The target is the MD-2-related lipid-recognition domain-containing protein of the Culex pipiens complex.

Target sequence: MVKLRTFFITFWIFCLCKTNYAKFVFNFDLEDNFKQCEDGIPMPALNMSTLKFSELDDSSMQVTGKVIFEDNYPPPIALRLYSLRKMRGAWVPGELSRSDFDVCMKLQIPTEPWYTFTKHFQQKRCPFRKGHEEILPDVPYQDLGLGLPADFAGEWKIFLEIIVNRNGRKVKECLTIPTTILEV

Starting nanobody, numbered sequentially along the chain: QVQLQESGGGLVQPGGSLRLSCAASGLIDDIVFMGWFRQAPGKEREFVAMIFWSGSSADYADSVKGRFTISRDNGKNTVYLQMDSLKPEDTAVYYCAAVSPPGGGFINIGVKYSWGQGTQVTVSS

The two are predicted to dock like this:
Amino acid sequence: MVKLRTFFITFWIFCLCKTNYAKFVFNFDLEDNFKQCEDGIPMPALNMSTLKFSELDDSSMQVTGKVIFEDNYPPPIALRLYSLRKMRGAWVPGELSRSDFDVCMKLQIPTEPWYTFTKHFQQKRCPFRKGHEEILPDVPYQDLGLGLPADFAGEWKIFLEIIVNRNGRKVKECLTIPTTILEV
Amino acid sequence: QVQLQESGGGLVQPGGSLRLSCAASGLIDDIVFMGWFRQAPGKEREFVAMIFWSGSSADYADSVKGRFTISRDNGKNTVYLQMDSLKPEDTAVYYCAAVSPPGGGFINIGVKYSWGQGTQVTVSS
């Protein structure tokens, strides 16, 4: 009994050490939620001006408001995500990155980071046409389904490039999301 | 693949200047950042400067702010590091680096740099 309990406790502690990661929450900057990218690339044709981000509790945030599509978003919708993080007084390339050639097929996949928000969409599939509206009804969020190391806490800039074909032309749009990753 | 070739290193006296160049070739359309890192003997590789691939904006380590300038020619796939007011503590191998977001549909953990071979900068009297 004693040797067996000691073995399980030691094994459990060892397993925890091998799988340790921080819990975190993305705290989007309320004053500069969505900004133009540094390259002068046009912002997405999405009106997010009514979105309000607020703290829900110590470990989560919430967003409420409306997203209005001000131009067409037909498939394929390509997405490129990359980041900067602030380290030792400088903005350096960050560890968060991703590239997808068509996110339309993945909008409702629960393991995707955008699913936290897109699960509330009335329209589940592309295309999204000019004038379409979606409501975010006090949507809670924290880690967006990501498990990150504790040393990822700090100040970040997330860059989202959206690439769509409109009227036979490839159009690139880009959005900067200043954010703080808070360890909880 | 992105391939990087550095040039412009050398020996210079304190207070002098050098200009490093880094030419990028291969799959350059996916590059989002380029930059410079350096490694002094017995030390870890450290950040020096980075620039958006467009050339629009740059940032620097505190130890080089005001002395070093990173730039890119809009019509060329070359990034430059102008190093002025050089000090003995700037002695290092300087590595060019490029960052491209990998595909595959998952959030990646870890920055995937493409590295050059390095160029030696020596500042001594």

All structures here are predicted, and every effect on binding is computed from them rather than measured.

## Variant 1: S54G/D59R

In the predictions, S54G/D59R appears to compromise binding severely. Binder position 54 makes no steady contact either way. Asp59, also in CDR2, lies against target Ala90 and Trp91 and hydrogen-bonds to the Trp91 backbone. Arg59 loses these contacts and brings positive charge near target Lys157, so repulsion may contribute. The starting design remains the reference.

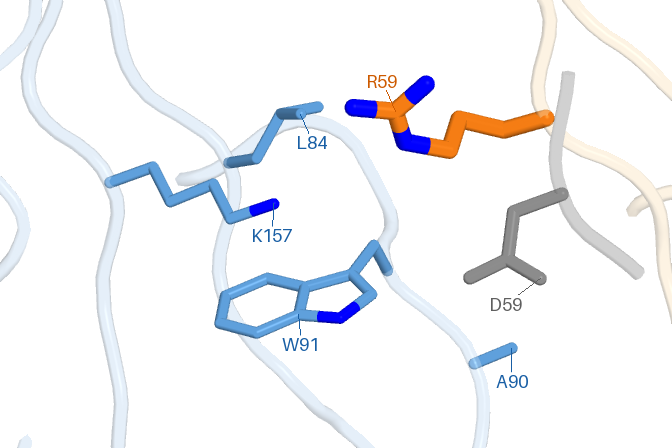
D59R with target Leu84, Ala90, Trp91 and Lys157, showing the old side chain in gray, the new in orange and the target in blue. Each close-up shows one of several predicted models, with close polar atoms joined by dashes; the text counts only contacts that most of the models share.

## Variant 2: G105S

The computed outcome of G105S is improved engagement of the target. Ser105 in CDR3 gives up glycine's backbone hydrogen bond to target Arg98 and only grazes the surface. Its neighbour Phe106, however, gains contact with target Leu81 and Arg98 and a backbone hydrogen bond with Ser97. Serine, being less flexible, may help by reshaping the loop. This variant becomes the reference.

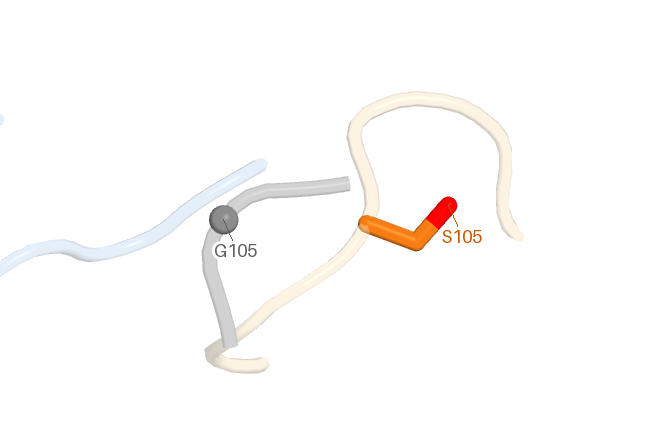
G105S, with the old binder laid onto the new pose and no target residue near enough to draw.

## Variant 3: D30N/G103A/V111F

The binder bearing D30N/G103A/V111F is predicted to fall far below the reference. Asn30 keeps the backbone hydrogen bond to target Arg80, and position 103 still just brushes target Ser99. The clearest change is in CDR3, where Val111 rests on target Pro93, Gly94 and Glu95 but Phe111 finds no steady contact. The ring may be too large for this spot.

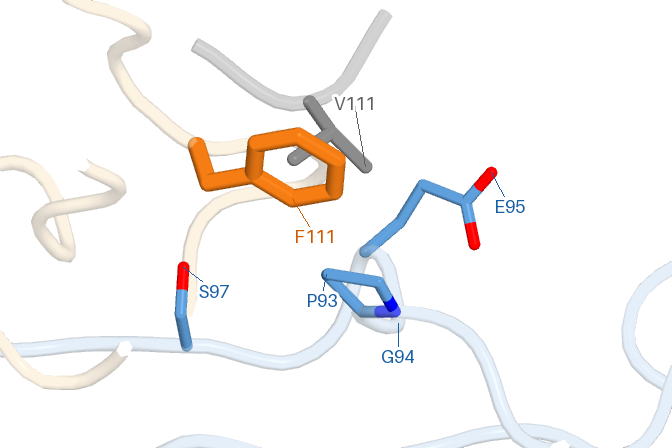
V111F with target Pro93, Gly94, Glu95 and Ser97.

## Variant 4: S54Y/D59L/F106Y

As modelled, S54Y/D59L/F106Y appears to weaken binding greatly. Binder Tyr54 stays peripheral. Leu59 reaches target Leu84 but has no polar group to keep the hydrogen bond to Trp91. Binder Phe106 nestles among target Leu81, Arg98, Pro113, Trp114 and Leu146, whereas Tyr106 merely skims Arg98. A hydroxyl may suit this largely nonpolar patch poorly, though its effect is not isolated.

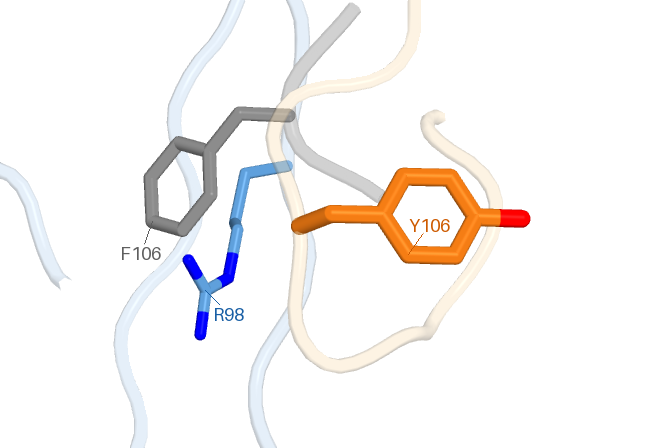
F106Y with target Arg98, the old binder laid onto the new pose.

## Variant 5: P101W/V111R

For P101W/V111R, the predicted outcome is a large loss of engagement. In the reference, Pro101 contacts target Tyr82 and Arg98, and Val111 covers target Pro93 through Glu95. The variant cannot be placed reliably, so its contacts are unknown. Both replacements add bulk where CDR3 already lies close to the target.

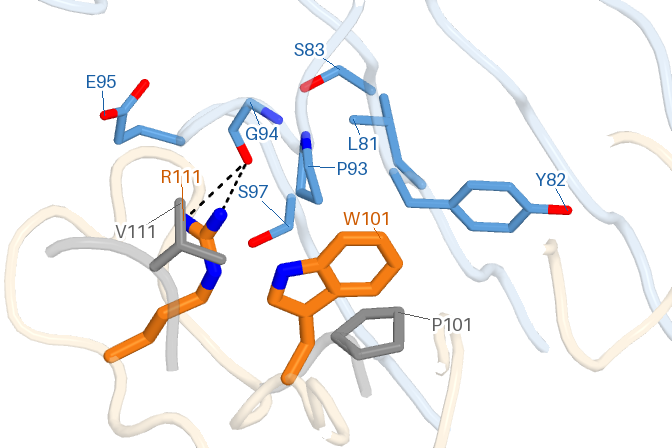
P101W/V111R with target residues including Tyr82, Pro93, Gly94 and Glu95.

## Variant 6: D59E/N108A

The binder with D59E/N108A underperforms the reference in the predictions. Glu59 keeps the charge and touches target Trp91, but loses the hydrogen bond to its backbone, suggesting that length matters. In CDR3, Ala108 loses asparagine's hydrogen bonds to target Ser97 and the backbone pairing with Glu95. Either replacement could account for the decline.

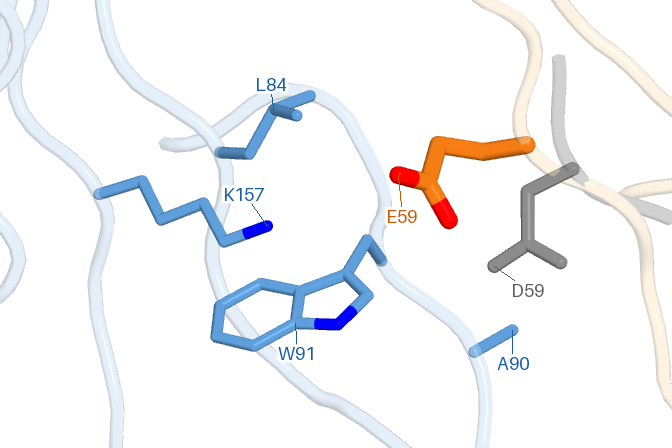
D59E with target Leu84, Ala90, Trp91 and Lys157.

## Variant 7: F33I/P101A/F106L

By computation, F33I/P101A/F106L appears to impair binding heavily, and no dependable pose emerges. In the reference, Phe33 of CDR1 spans target Tyr82, Ser83, Leu84 and Pro93, while Pro101 and Phe106 supply packing from CDR3. Removing these rings together may cost too much surface fit.

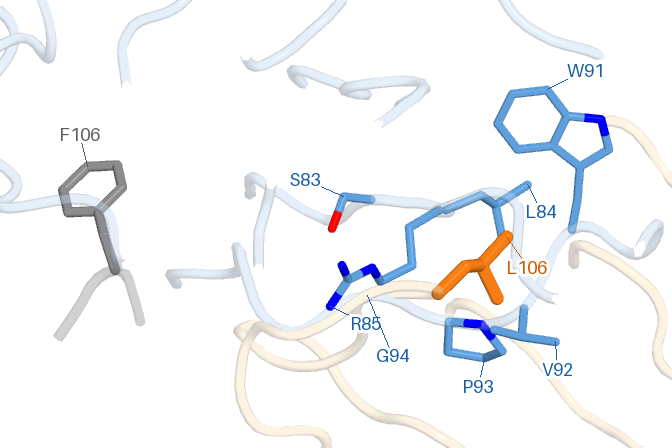
F106L, the variant laid onto the earlier pose, with target residues including Leu84, Trp91 and Pro93.

## Variant 8: D30W/F106Q/I107Y

The modelled result of D30W/F106Q/I107Y is a steep loss of engagement, again without a trustworthy pose. In the reference, the Asp30 backbone bonds to target Arg80, and Ile107 lies against target Leu146, Leu148 and Phe152. More polar side chains at binder positions 106 and 107 may disturb hydrophobic packing, but no contacts confirm this.

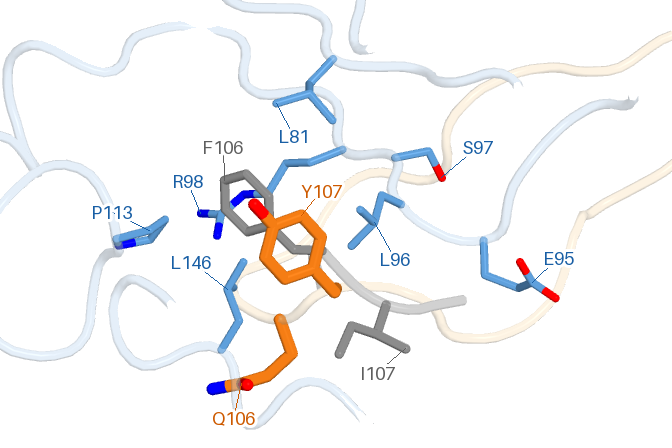
F106Q/I107Y, the variant laid onto the earlier pose, with target residues including Leu81, Leu96, Arg98 and Leu146.

## Variant 9: V32T/A58T

The binder carrying V32T/A58T is predicted to trail the reference by a wide margin. Thr32 in CDR1 touches target Tyr82 as valine does, and position 58 in CDR2 has no steady contact before or after. Binder Pro101 loses its contact with Tyr82, but the contacts do not explain so large a drop.

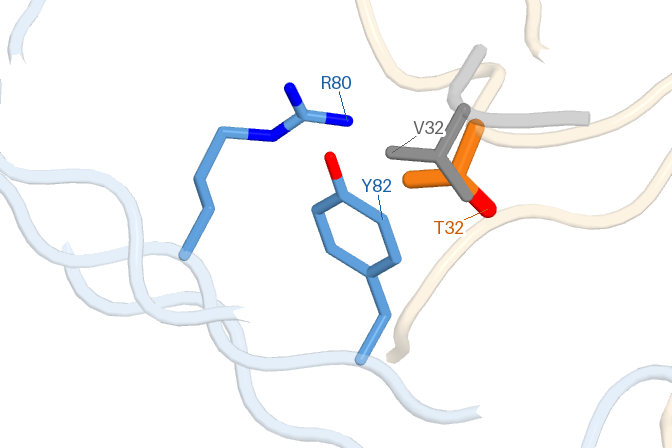
V32T with target Arg80 and Tyr82.

## Variant 10: F33Y/I107M

In the model, F33Y/I107M appears to compromise binding severely. Tyrosine adds a hydroxyl to the ring that meets target Tyr82, Leu84 and Pro93, and methionine replaces a branched side chain beside target Leu146 with a flexible one. Both sites may be sensitive to shape, but the pose is too uncertain to tell.

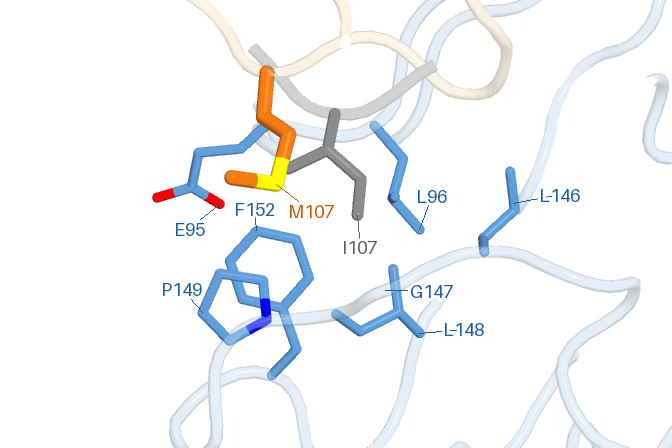
I107M with target residues including Leu96, Leu146, Leu148 and Phe152.

## Variant 11: F106Q

The predicted outcome of F106Q is a loss of engagement. Gln106 only brushes target Ser97 and Arg98, giving up the ring's hydrophobic contacts and the backbone pairing with Ser97. Binder Ile107 shifts from target Phe152 toward Arg98 and Pro113. In this loop, a long polar side chain seems a poor substitute for the ring.

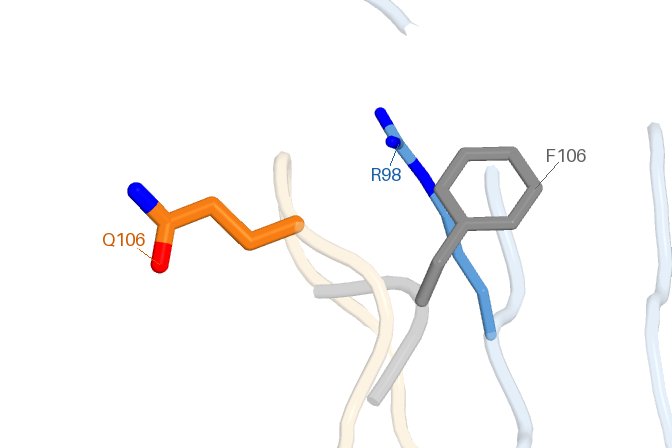
F106Q with target Arg98, the old binder laid onto the new pose.

## Variant 12: P102I/G103P/V111I

The binder bearing P102I/G103P/V111I is predicted to outperform the reference. Ile102 keeps the backbone pairing with target Ser99 and adds a backbone hydrogen bond to Ser97. Pro103 hardly meets the target but may stiffen CDR3, while Ile111 preserves valine's contacts. Elsewhere, binder Asp29 and Ser56 gain backbone hydrogen bonds to target Arg80 and Asp39, respectively, and binder Phe106 lets go of target Leu81 and Ser97. No replacement can be credited alone, and all three join G105S in the reference.

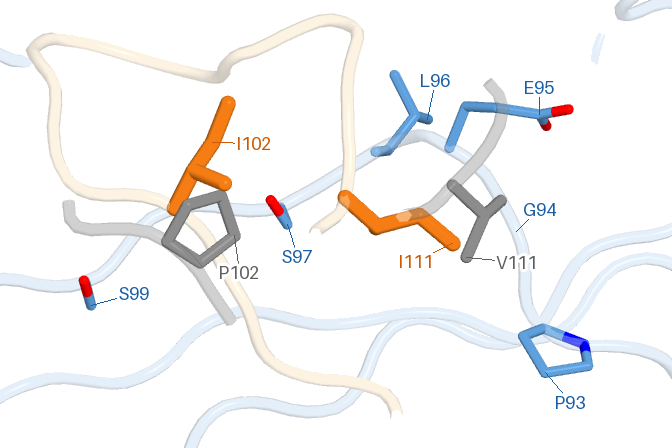
V111I and P102I with target Pro93 through Ser97, and Ser99.

## Variant 13: G110L

According to the predictions, G110L appears to reduce binding sharply. Leu110 retains glycine's backbone hydrogen bonds with target Glu95 and Ser97. Elsewhere, binder Ser56 and Phe106 lose their bonds to target Asp39 and Arg98, and Pro101 leaves target Ser99. A side chain here may force a less favorable fit across the interface.

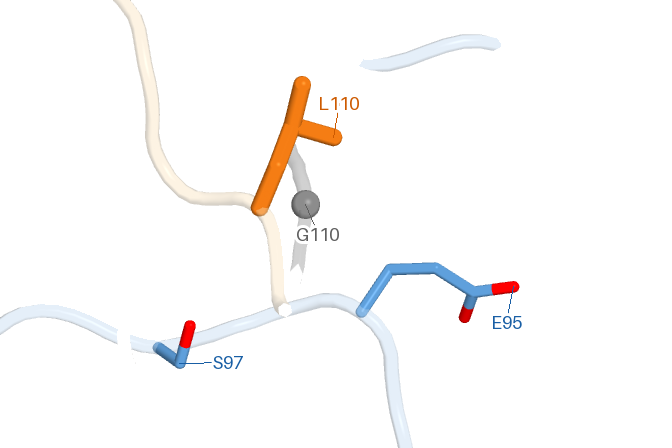
G110L with target Glu95 and Ser97.

## Variant 14: I31V/F52R/I109D

The computed effect of I31V/F52R/I109D on engagement is a large loss. Binder position 31 stays marginal. Arg52 in CDR2 gives up phenylalanine's contact with target Leu84 but forms salt bridges with Glu38 and Glu161. Asp109 loses isoleucine's hold on target Leu148 and Phe152, a surface ill suited to charge, and Asp59 loses its bond to target Trp91. The salt bridges apparently do not compensate.

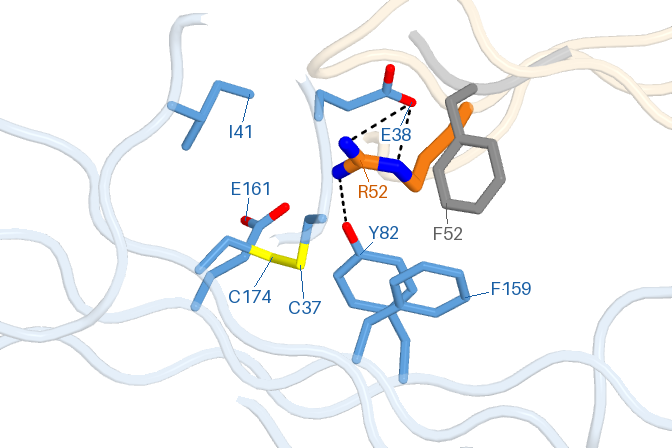
F52R with target residues including Glu38, Tyr82, Phe159 and Glu161.

## Variant 15: D59L/P101N/G110R

The binder with D59L/P101N/G110R is expected to perform far worse than the reference. Leu59 again trades the bond to target Trp91 for contact with Leu84. Asn101 swaps proline's packing for hydrogen bonds to the target backbone at Leu81 and Arg98. Arg110 and Ile102 lose their backbone bonds along target Glu95, Ser97 and Ser99, suggesting that CDR3 peels away.

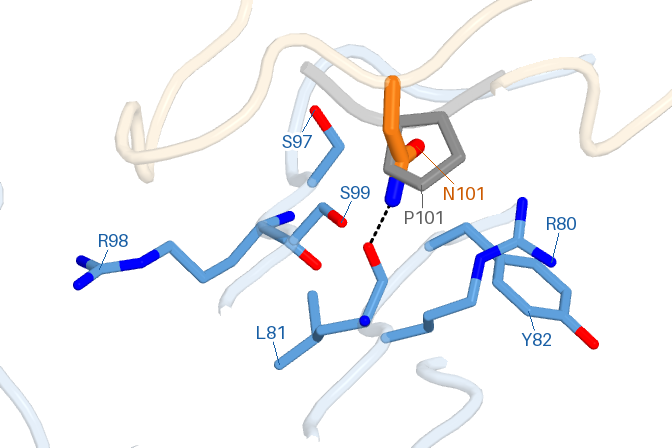
P101N with target Arg80 through Tyr82 and Ser97 through Ser99.

## Variant 16: M34V/F106G

As modelled, M34V/F106G appears to boost binding. Position 34 in CDR1 has no steady target contact either way. Gly106 sheds the ring's contacts, by now with target Glu112, Pro113 and Leu144, but keeps its backbone bond to Arg98 and adds one to Glu112. Binder Ile107 gains contact with target Pro113. Unlike glutamine in the earlier loop, glycine may let the backbone approach closely, although M34V could also contribute. Both replacements are kept.

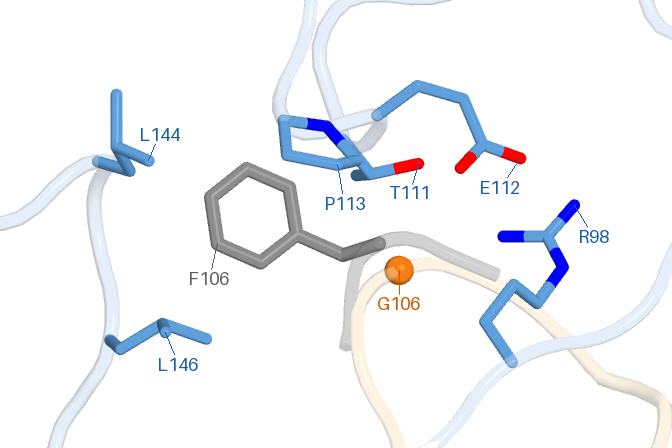
F106G with target residues including Arg98, Glu112, Pro113 and Leu144.

## The resulting design

The best design carries M34V/P102I/G103P/G105S/F106G/V111I and is predicted to bind far better than the start, with a confidently modelled interface.

Final sequence: QVQLQESGGGLVQPGGSLRLSCAASGLIDDIVFVGWFRQAPGKEREFVAMIFWSGSSADYADSVKGRFTISRDNGKNTVYLQMDSLKPEDTAVYYCAAVSPIPGSGINIGIKYSWGQGTQVTVSS

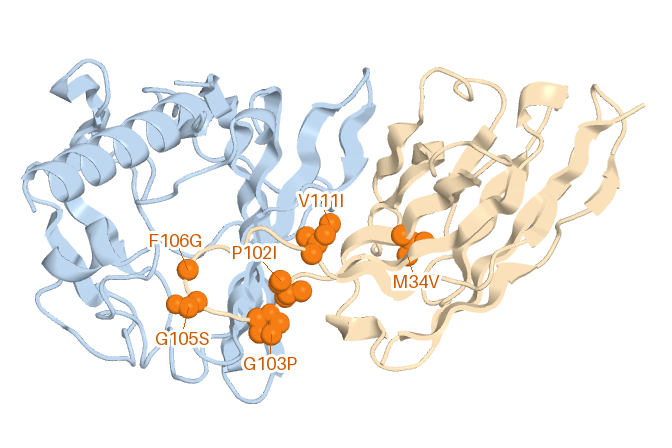
The final complex, with the target pale blue, the binder pale orange and the side chains that differ from the start as orange spheres.

## What this target favors

The predictions favor a CDR3 whose backbone pairs with target Glu95, Ser97 and Ser99 through binder Gly110, Asn108 and Ile102. Branched hydrophobic side chains flank this pairing: Ile107 against target Leu96 and Leu146, Ile109 against target Leu148 and Phe152, and valine or isoleucine at 111 over target Pro93. Binder position 105 favors serine over glycine. Position 106 seems to depend on context, with phenylalanine preferred to glutamine in the earlier loop and glycine accommodated in the later one.

Outside CDR3, the favored designs keep Val32, Phe33 and Phe52 against the target surface formed by Tyr82, Leu84, Pro93 and Phe159, and the short, polar Asp59 bonded to the backbone of target Trp91.

The predictions argue most directly against leucine at binder position 110 and glutamine at 106. Phenylalanine or arginine at 111, charge at 109, and replacements of Phe33, Asp59 or Pro101 also look unfavorable, though that evidence comes only from combined replacements.